The target is a STAS domain-containing protein from Nitrospiria. The site considered here is a helical surface that mixes aliphatic and aromatic side chains with polar and charged ones.

Target sequence: MYCEQRVRNGTTILECFGRFDETDTNQFVQTLEQLQGQGIRDIILNLSPVYYLDPKVVNLLIFAQQFIQANAGTISLVSPLSSVRNELIRGNIHNTIPTFESLYDAMHRPHSAYAECSS

Starting minibinder sequence: DDLEERFLKLVDKIAKKLKEDGSEEVAFSLRFELFRAFAKLILEKPGADEEYIELFEKMDELIDVRAKSSGEDADKKEEELIAEIKEILAKIFQ

Predicted complex (target, then binder):
């Protein structure tokens, strides 16, 4: 798996490509550390270009949310209908982390009670 | 065992470093060390999700108590949290 950071309309998007399995865990954590160390609190994790998600790492997303919230941030997911989306549902991610079918939907949702107005 | 020791060292580091410097920068750094330890824990011992969530919540609360509070009440709360954290760790790593 590799990830690219993008900024659209002041929103930071982490675009991930390929397979997300246990060998990608260290890179994923390091990427989040770098973003938050730069002062980026609110992240959209775009999994649309991911074609395989290992069940072993689904819980990593829950802890990523808890870590980001502990540092006064937010995380949302973009995952279109796919085997990856089904794996997220099996891990109960859709009830835990805001999950959208498209990047457009993720960028145009009202912010949570914690989040400030976007630009 | 190396991972259990890493969590125990983190508990000690949280208590000492935040007493010396309770800044947001130190708290942020410690939360990242915590996240790295959890990422490794999830890989090495999958399937103990409720204990892992409880451990995270208690260690994060310990960071908040040491960063945001002082005095006898904070010291008592810290003692309670450390005892709870050690119990959870013993359960995870039996």
């Amino acid at each position: 798996m590799y990830c690219e950071q993008r900024v659209r309309n002041g929103t930071t998007i982490l675009e991930c490509f390929g397979r997300f399995d246990e060998t990608d865990t260290n890179q994923f954590v390091q990427t989040l550390e770098q973003l938050q160390g730069q002062g980026i609190r609110d992240i959209i994790l775009n999994l649309s270009p991911v074609y395989y998600l290992d069940p072993k790492v689904v819980n990593l997303l829950i802890f990523a949310q808890q870590f980001i919230q502990a540092n006064a941030g937010t995380i949302s997911l973009v995952s279109p209908l796919s085997s990856v989306r089904n794996e997220l549902i099996r891990g109960n991610i859709h009830n835990t982390i805001p999950t959208f079918e498209s990047l457009y939907d993720a960028m145009h949702r009202p912010h949570s009670a914690y989040a400030e107005c976007s630009s | 065992d190396d991972l259990e020791e890493r969590f125990l060292k983190l508990v000690d580091k949280i208590a000492k470093k935040l007493k010396e410097d309770g800044s947001e920068e130190v708290a942020f750094s410690l939360r990242f060390e915590l996240f790295r330890a959890f990422a490794k824990l999830i890989l090495e011992k999958p399937g103990a999700d409720e204990e892992y969530i409880e451990l995270f919540e208690k260690m994060d609360e310990l960071i908040d108590v040491r960063a945001k509070s002082s005095g006898e009440d904070a010291d008592k709360k810290e003692e309670e949290l450390i005892a709870e954290i050690k119990e959870i760790l013993a359960k995870i790593f039996q």

All structures are computed rather than measured, so every effect on binding is a prediction. Mutations are always in the binder, which meets the target mainly through its second and third helices.

Candidate 1 introduces F35W and D49S into the starting design. F35, on helix 2, lies among target V29, L32, L60, F63, A64 and F67, while D49, on helix 3, grazes target N59. Predicted affinity is lower, and the binder cannot be placed reliably. Tryptophan may be too large for this hydrophobic pocket, though D49S could also contribute.

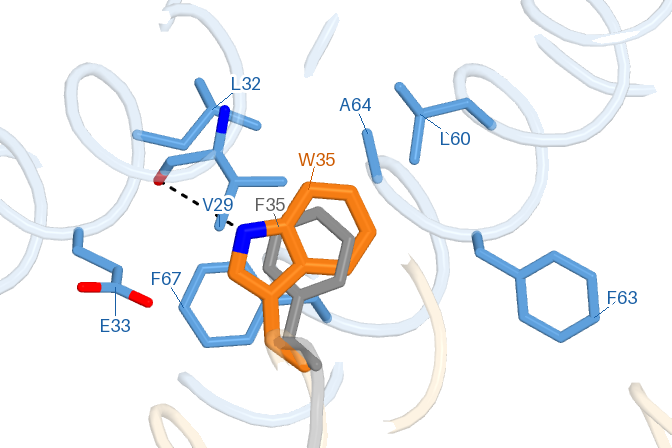
F35W near target V29, L60, F63 and F67, with the old side chain in gray, the new one in orange and target residues in blue. Throughout, dashed lines are the polar contacts of just the one model drawn; some don't hold up in repeat predictions, and the text doesn't count them.

Candidate 2 combines F32Q and F35I. Binder F32 rests against target L32 and E33, next to the pocket that F35 fills. The pair is predicted to weaken binding greatly, and no dependable complex emerges. Losing both rings probably removes too much of the central nonpolar surface.

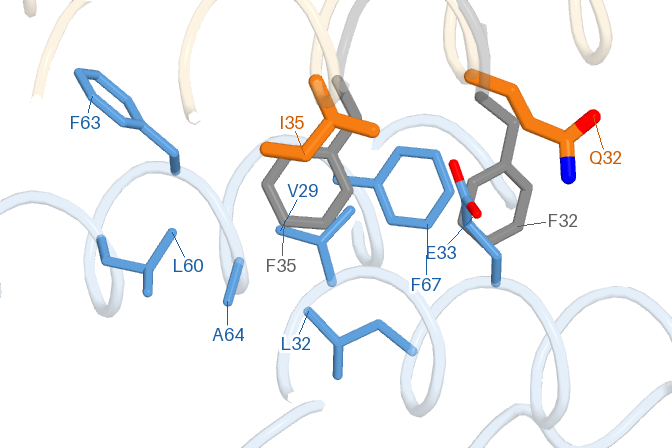
F35I and F32Q with target V29, L32, E33, F63 and F67.

Candidate 3 carries F28Y and F38Y, both on helix 2. F28 contacts target Q36, G37 and N71, and F38 leans on target F63. This candidate is predicted to bind far more weakly, with an uncertain orientation. Each mutation only adds a hydroxyl, which could be costly if buried without a hydrogen-bonding partner.

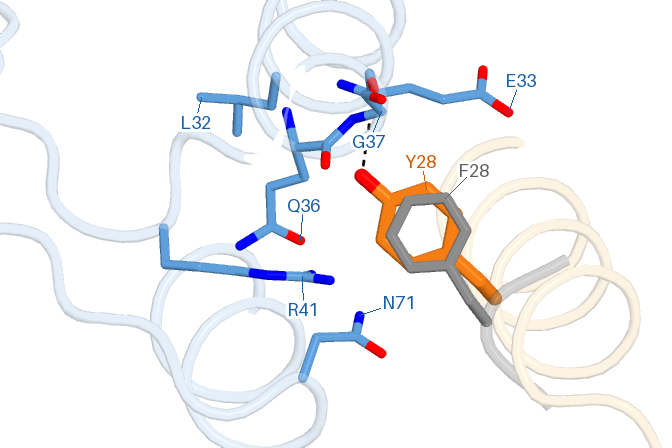
F28Y beside target Q36, G37 and N71.

In candidate 4, F38Y accompanies R31D and I53T. Binder R31 lies against target A70, while F38 and I53 both touch target F63. Predicted affinity is much lower, and the binding geometry is unresolved. Shortening and reversing the charge at position 31, or adding hydroxyls around the target's ring, might each be responsible.

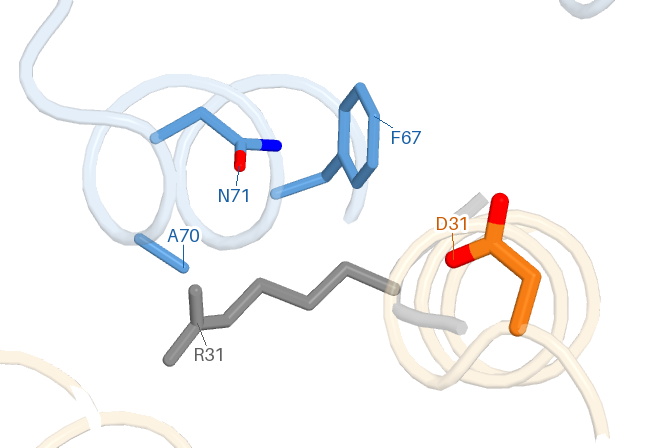
R31D, laid onto the earlier design's pose, near target F67, A70 and N71.

Candidate 5 alters helix 3 with Y52E and F56L. Both original rings contact target F63, and F56 also reaches target Q66 and F67. The mutations are expected to hurt considerably, leaving no trustworthy arrangement of the chains. A carboxylate and a smaller aliphatic group may cover this aromatic patch poorly.

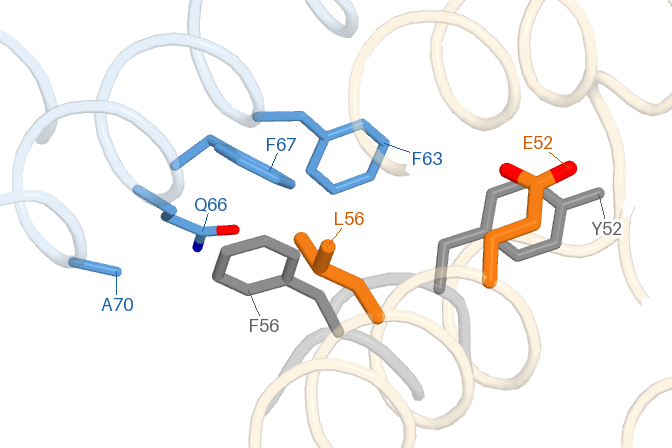
F56L and Y52E with target F63, Q66 and F67.

Candidate 6 brings together F35Y, R36K and I42V. F35 fills the hydrophobic pocket, R36 touches target V29 and forms a salt bridge with target E33, and I42 meets target N59 and F63. Binding is predicted to be much weaker, and the placement is doubtful. Every replacement of F35 tried fares poorly, suggesting a close fit for phenylalanine, although none is tested alone.

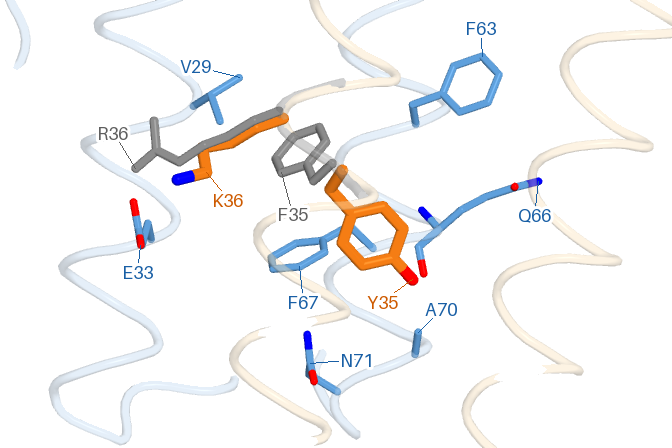
F35Y and R36K, laid onto the earlier design's pose, near target V29, E33, F63 and F67.

Candidate 7 makes F32L and L43V. Binder F32 sits against target L32 and E33, and L43 against target E22 and T25. Predicted affinity is much higher, making this the best design so far. Binder L32 now contacts target E33 and F67, while V43 retains only target E22. Binder F28 gains target F67, I42 shifts from target N59 to L60, and D49 settles against target N59. The smaller hydrophobic side chains may let helix 2 seat better, but their contributions cannot be separated.

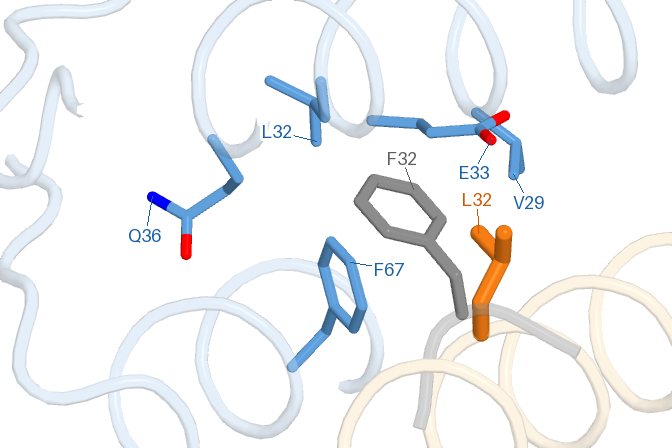
F32L among target V29, L32, E33 and F67.

Candidate 8 adds I42V and I53R to that design. I42 contacts target L60 and F63, whereas I53 only brushes target N59 and F63. The candidate is predicted to bind much more weakly. R53 gains a hydrogen bond to target N59, but V42 merely skims target E22, T25 and K56, and binder R36 loses its contact with target V29. The lost hydrophobic packing at position 42 is the likelier cause.

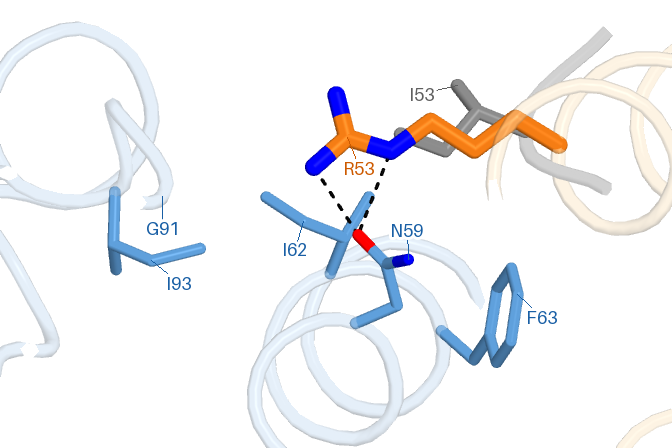
I53R near target N59, I62, F63 and G91.

Candidate 9 pairs L32F with F38Y. Binder L32 touches target E33 and F67, and F38 touches target F63. A large drop in affinity is predicted, with no reliable docking. Restoring phenylalanine may undo the improved seating, and F38Y again appears in a much poorer candidate, so either could matter.

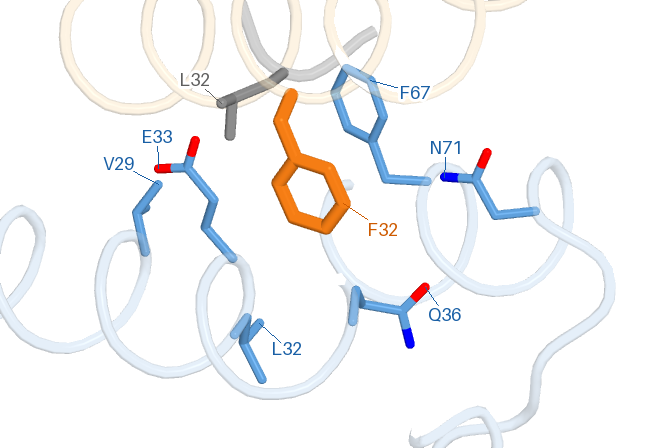
L32F with target V29, L32, E33 and F67.

Candidate 10 contains P46T and F56V. P46, in the loop between helices 2 and 3, rests on target K56, while binder F56 contacts target F63 and Q66. These mutations are expected to hurt badly, and the complex is poorly defined. Valine probably lacks the ring's reach, and removing proline may loosen the loop.

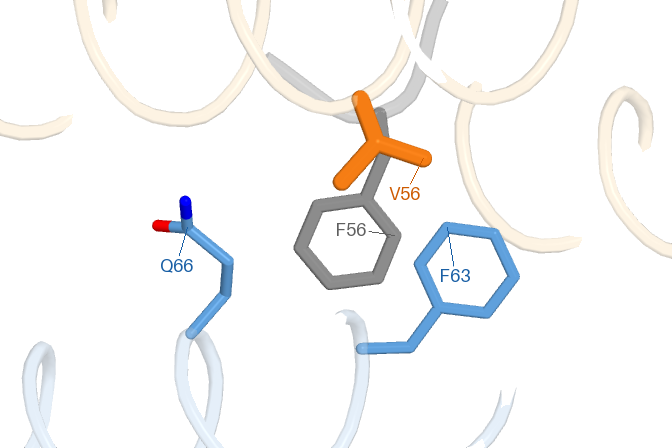
F56V, laid onto the earlier design's pose, beside target F63 and Q66.

Candidate 11 introduces A39G and D49E. A39 lightly touches target T25, V29 and L60, and D49 hydrogen-bonds to target N59. Predicted affinity falls sharply, and the binder's position becomes uncertain. Glycine may destabilize helix 2, while the longer glutamate may misplace the hydrogen-bonding group.

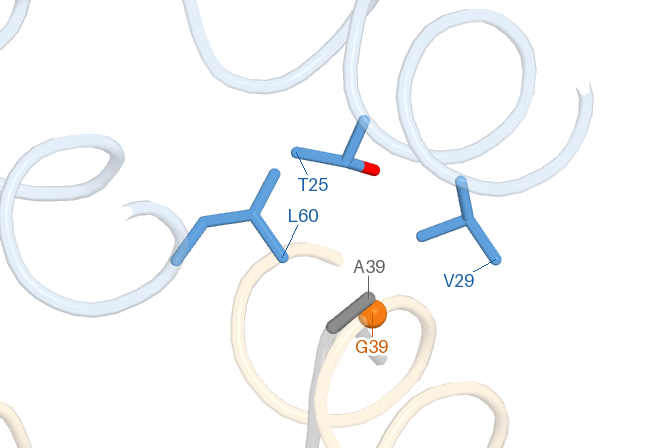
A39G near target T25, V29 and L60.

Candidate 12 combines F28S, R36Q and D49Y. F28 contacts target Q36, F67 and N71, R36 meets target V29 and pairs with E33, and D49 bonds to target N59. The set is predicted to weaken binding substantially. S28 hydrogen-bonds to target N71 but gives up the ring's packing, binder Q36 loses the salt bridge, and Y49 touches target N59 without bonding. The new hydrogen bond apparently cannot repay these losses.

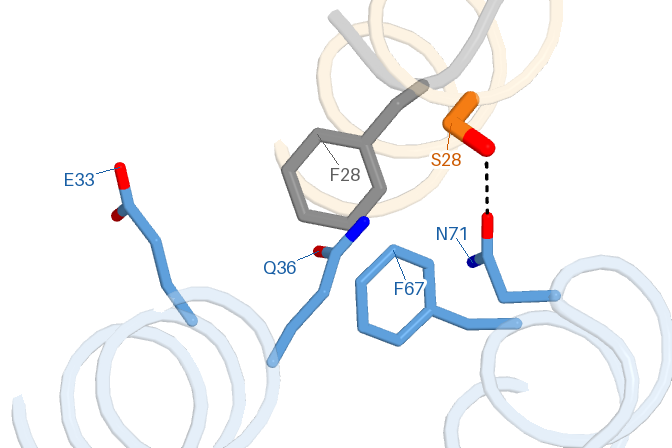
F28S with target Q36, F67 and N71.

Candidate 13 carries F38M, I53R and D60M. F38 lies against target F63, I53 grazes target N59 and F63, and D60 lightly meets target A70. It is predicted to bind more tightly and becomes the best design so far. M38 keeps the contact with target F63, and M60 brushes target Q66, F67 and A70. R53 hydrogen-bonds to target N59 and the backbone of G91, while binder R31 gains a hydrogen bond to target N71. These bonds and the flexible methionines may all help. Since I53R is tolerated here, I42V looks more responsible for the decline in candidate 8.

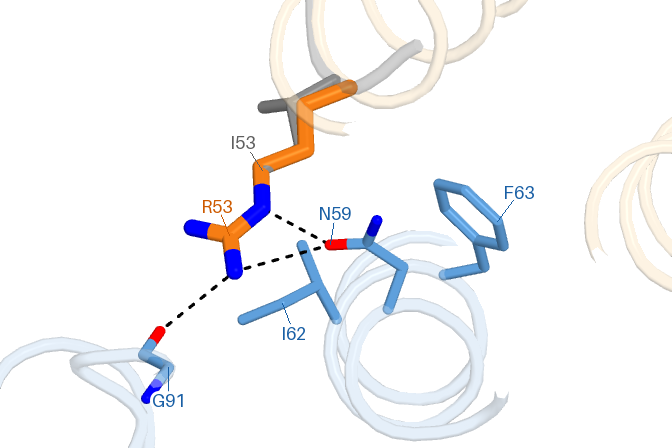
I53R with target N59, I62, F63 and G91.

Candidate 14 adds F56Y and E57R to the updated design. F56 contacts target F63 and Q66, and E57 only skims target Q66. Predicted affinity is essentially unchanged, so neither mutation is kept. Y56 preserves the packing and adds a hydrogen bond to the backbone of target F63, while R57 remains peripheral. Alongside the leucine and valine variants, this suggests that the ring matters more than the hydroxyl.

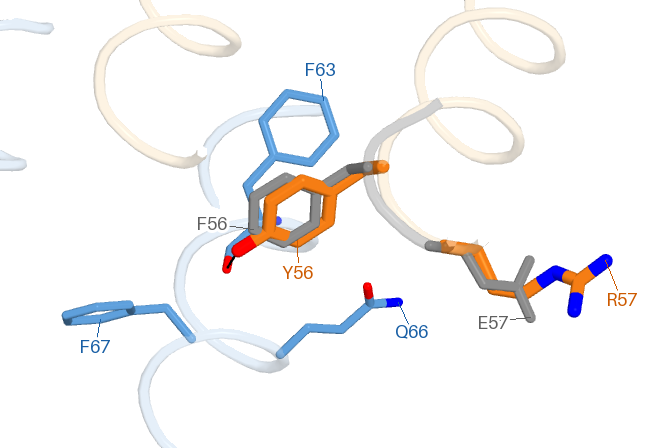
F56Y and E57R beside target F63, Q66 and F67.

Candidate 15 makes L32R and E57L. Binder L32 rests against target E33 and F67, and E57 grazes target Q66. Together they are expected to hurt binding. R32 touches the same residues without forming a salt bridge, and L57 lies more closely against target Q66. However, binder F35 loses target L60, and R36 loses target V29. The long, charged arginine may disturb the seating of helix 2.

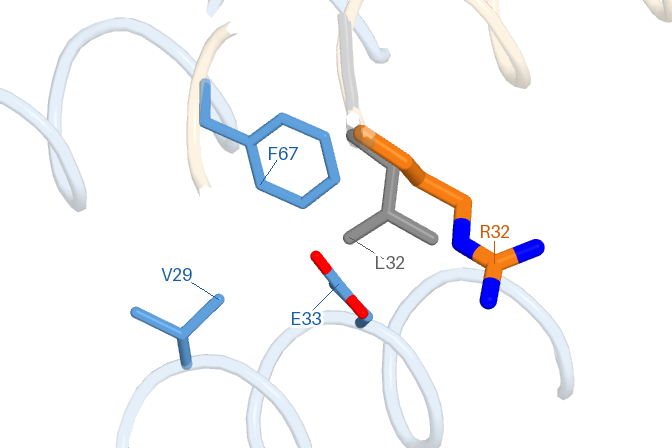
L32R near target V29, E33 and F67.

Candidate 16 pairs L8E with Y52Q. L8, on helix 1, has no persistent contact with the target, and Y52 only brushes target N59 and F63. Predicted affinity is higher, and both mutations are kept. Q52 hydrogen-bonds to target N59, while the earlier D49 bond to it is lost. Binder R31 gains a bond to the backbone of target A70, and A39 and I42 settle against target T25 and N59, respectively. Glutamine plausibly suits this polar edge. E8 stays clear of the target, so contacts cannot explain any effect it has.

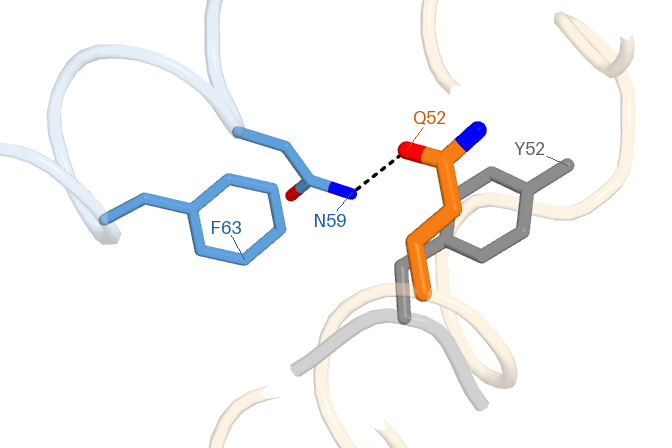
Y52Q with target N59 and F63.

Candidate 16 is the best design overall, carrying L8E, F32L, F38M, L43V, Y52Q, I53R and D60M. It is predicted to bind far more tightly than the starting design, through a confidently modeled interface.

Final sequence: DDLEERFEKLVDKIAKKLKEDGSEEVAFSLRLELFRAMAKLIVEKPGADEEQRELFEKMMELIDVRAKSSGEDADKKEEELIAEIKEILAKIFQ

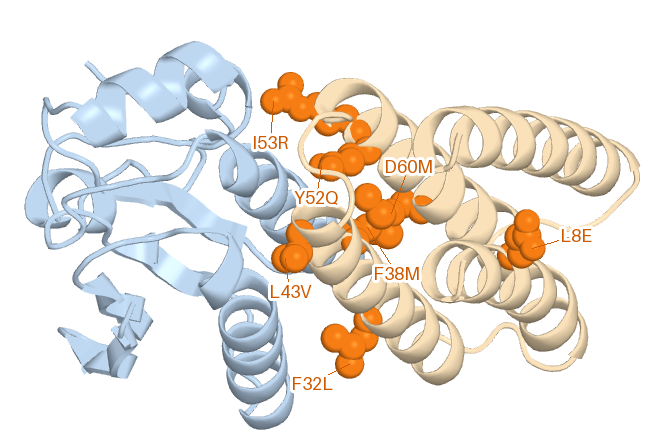
The whole final complex, with the target in pale blue, the binder in pale orange and side chains that differ from the start as orange spheres.

The predictions favor a closely fitted hydrophobic center against this target. Binder F35 fills the pocket lined by target V29, L32, L60, F63, A64 and F67. M38, I42 and an aromatic ring at position 56 surround target F63, while F28 and leucine at position 32 cover target F67. Small nonpolar residues at 39 and 43 and the loop proline at 46 complete the surface. At the rim, the predictions favor long polar side chains, with binder R36 pairing with target E33, R31 bonding to target A70 and N71, and Q52 and R53 bonding to target N59.

Because mutations always come in groups, the cautions are tentative. The predictions disfavor replacing F35, placing tyrosine at 38, shortening I42, losing the ring at 28 or 56, and putting a bulky or polar residue at 32. Added hydrogen bonds appear useful mainly when the hydrophobic packing stays intact.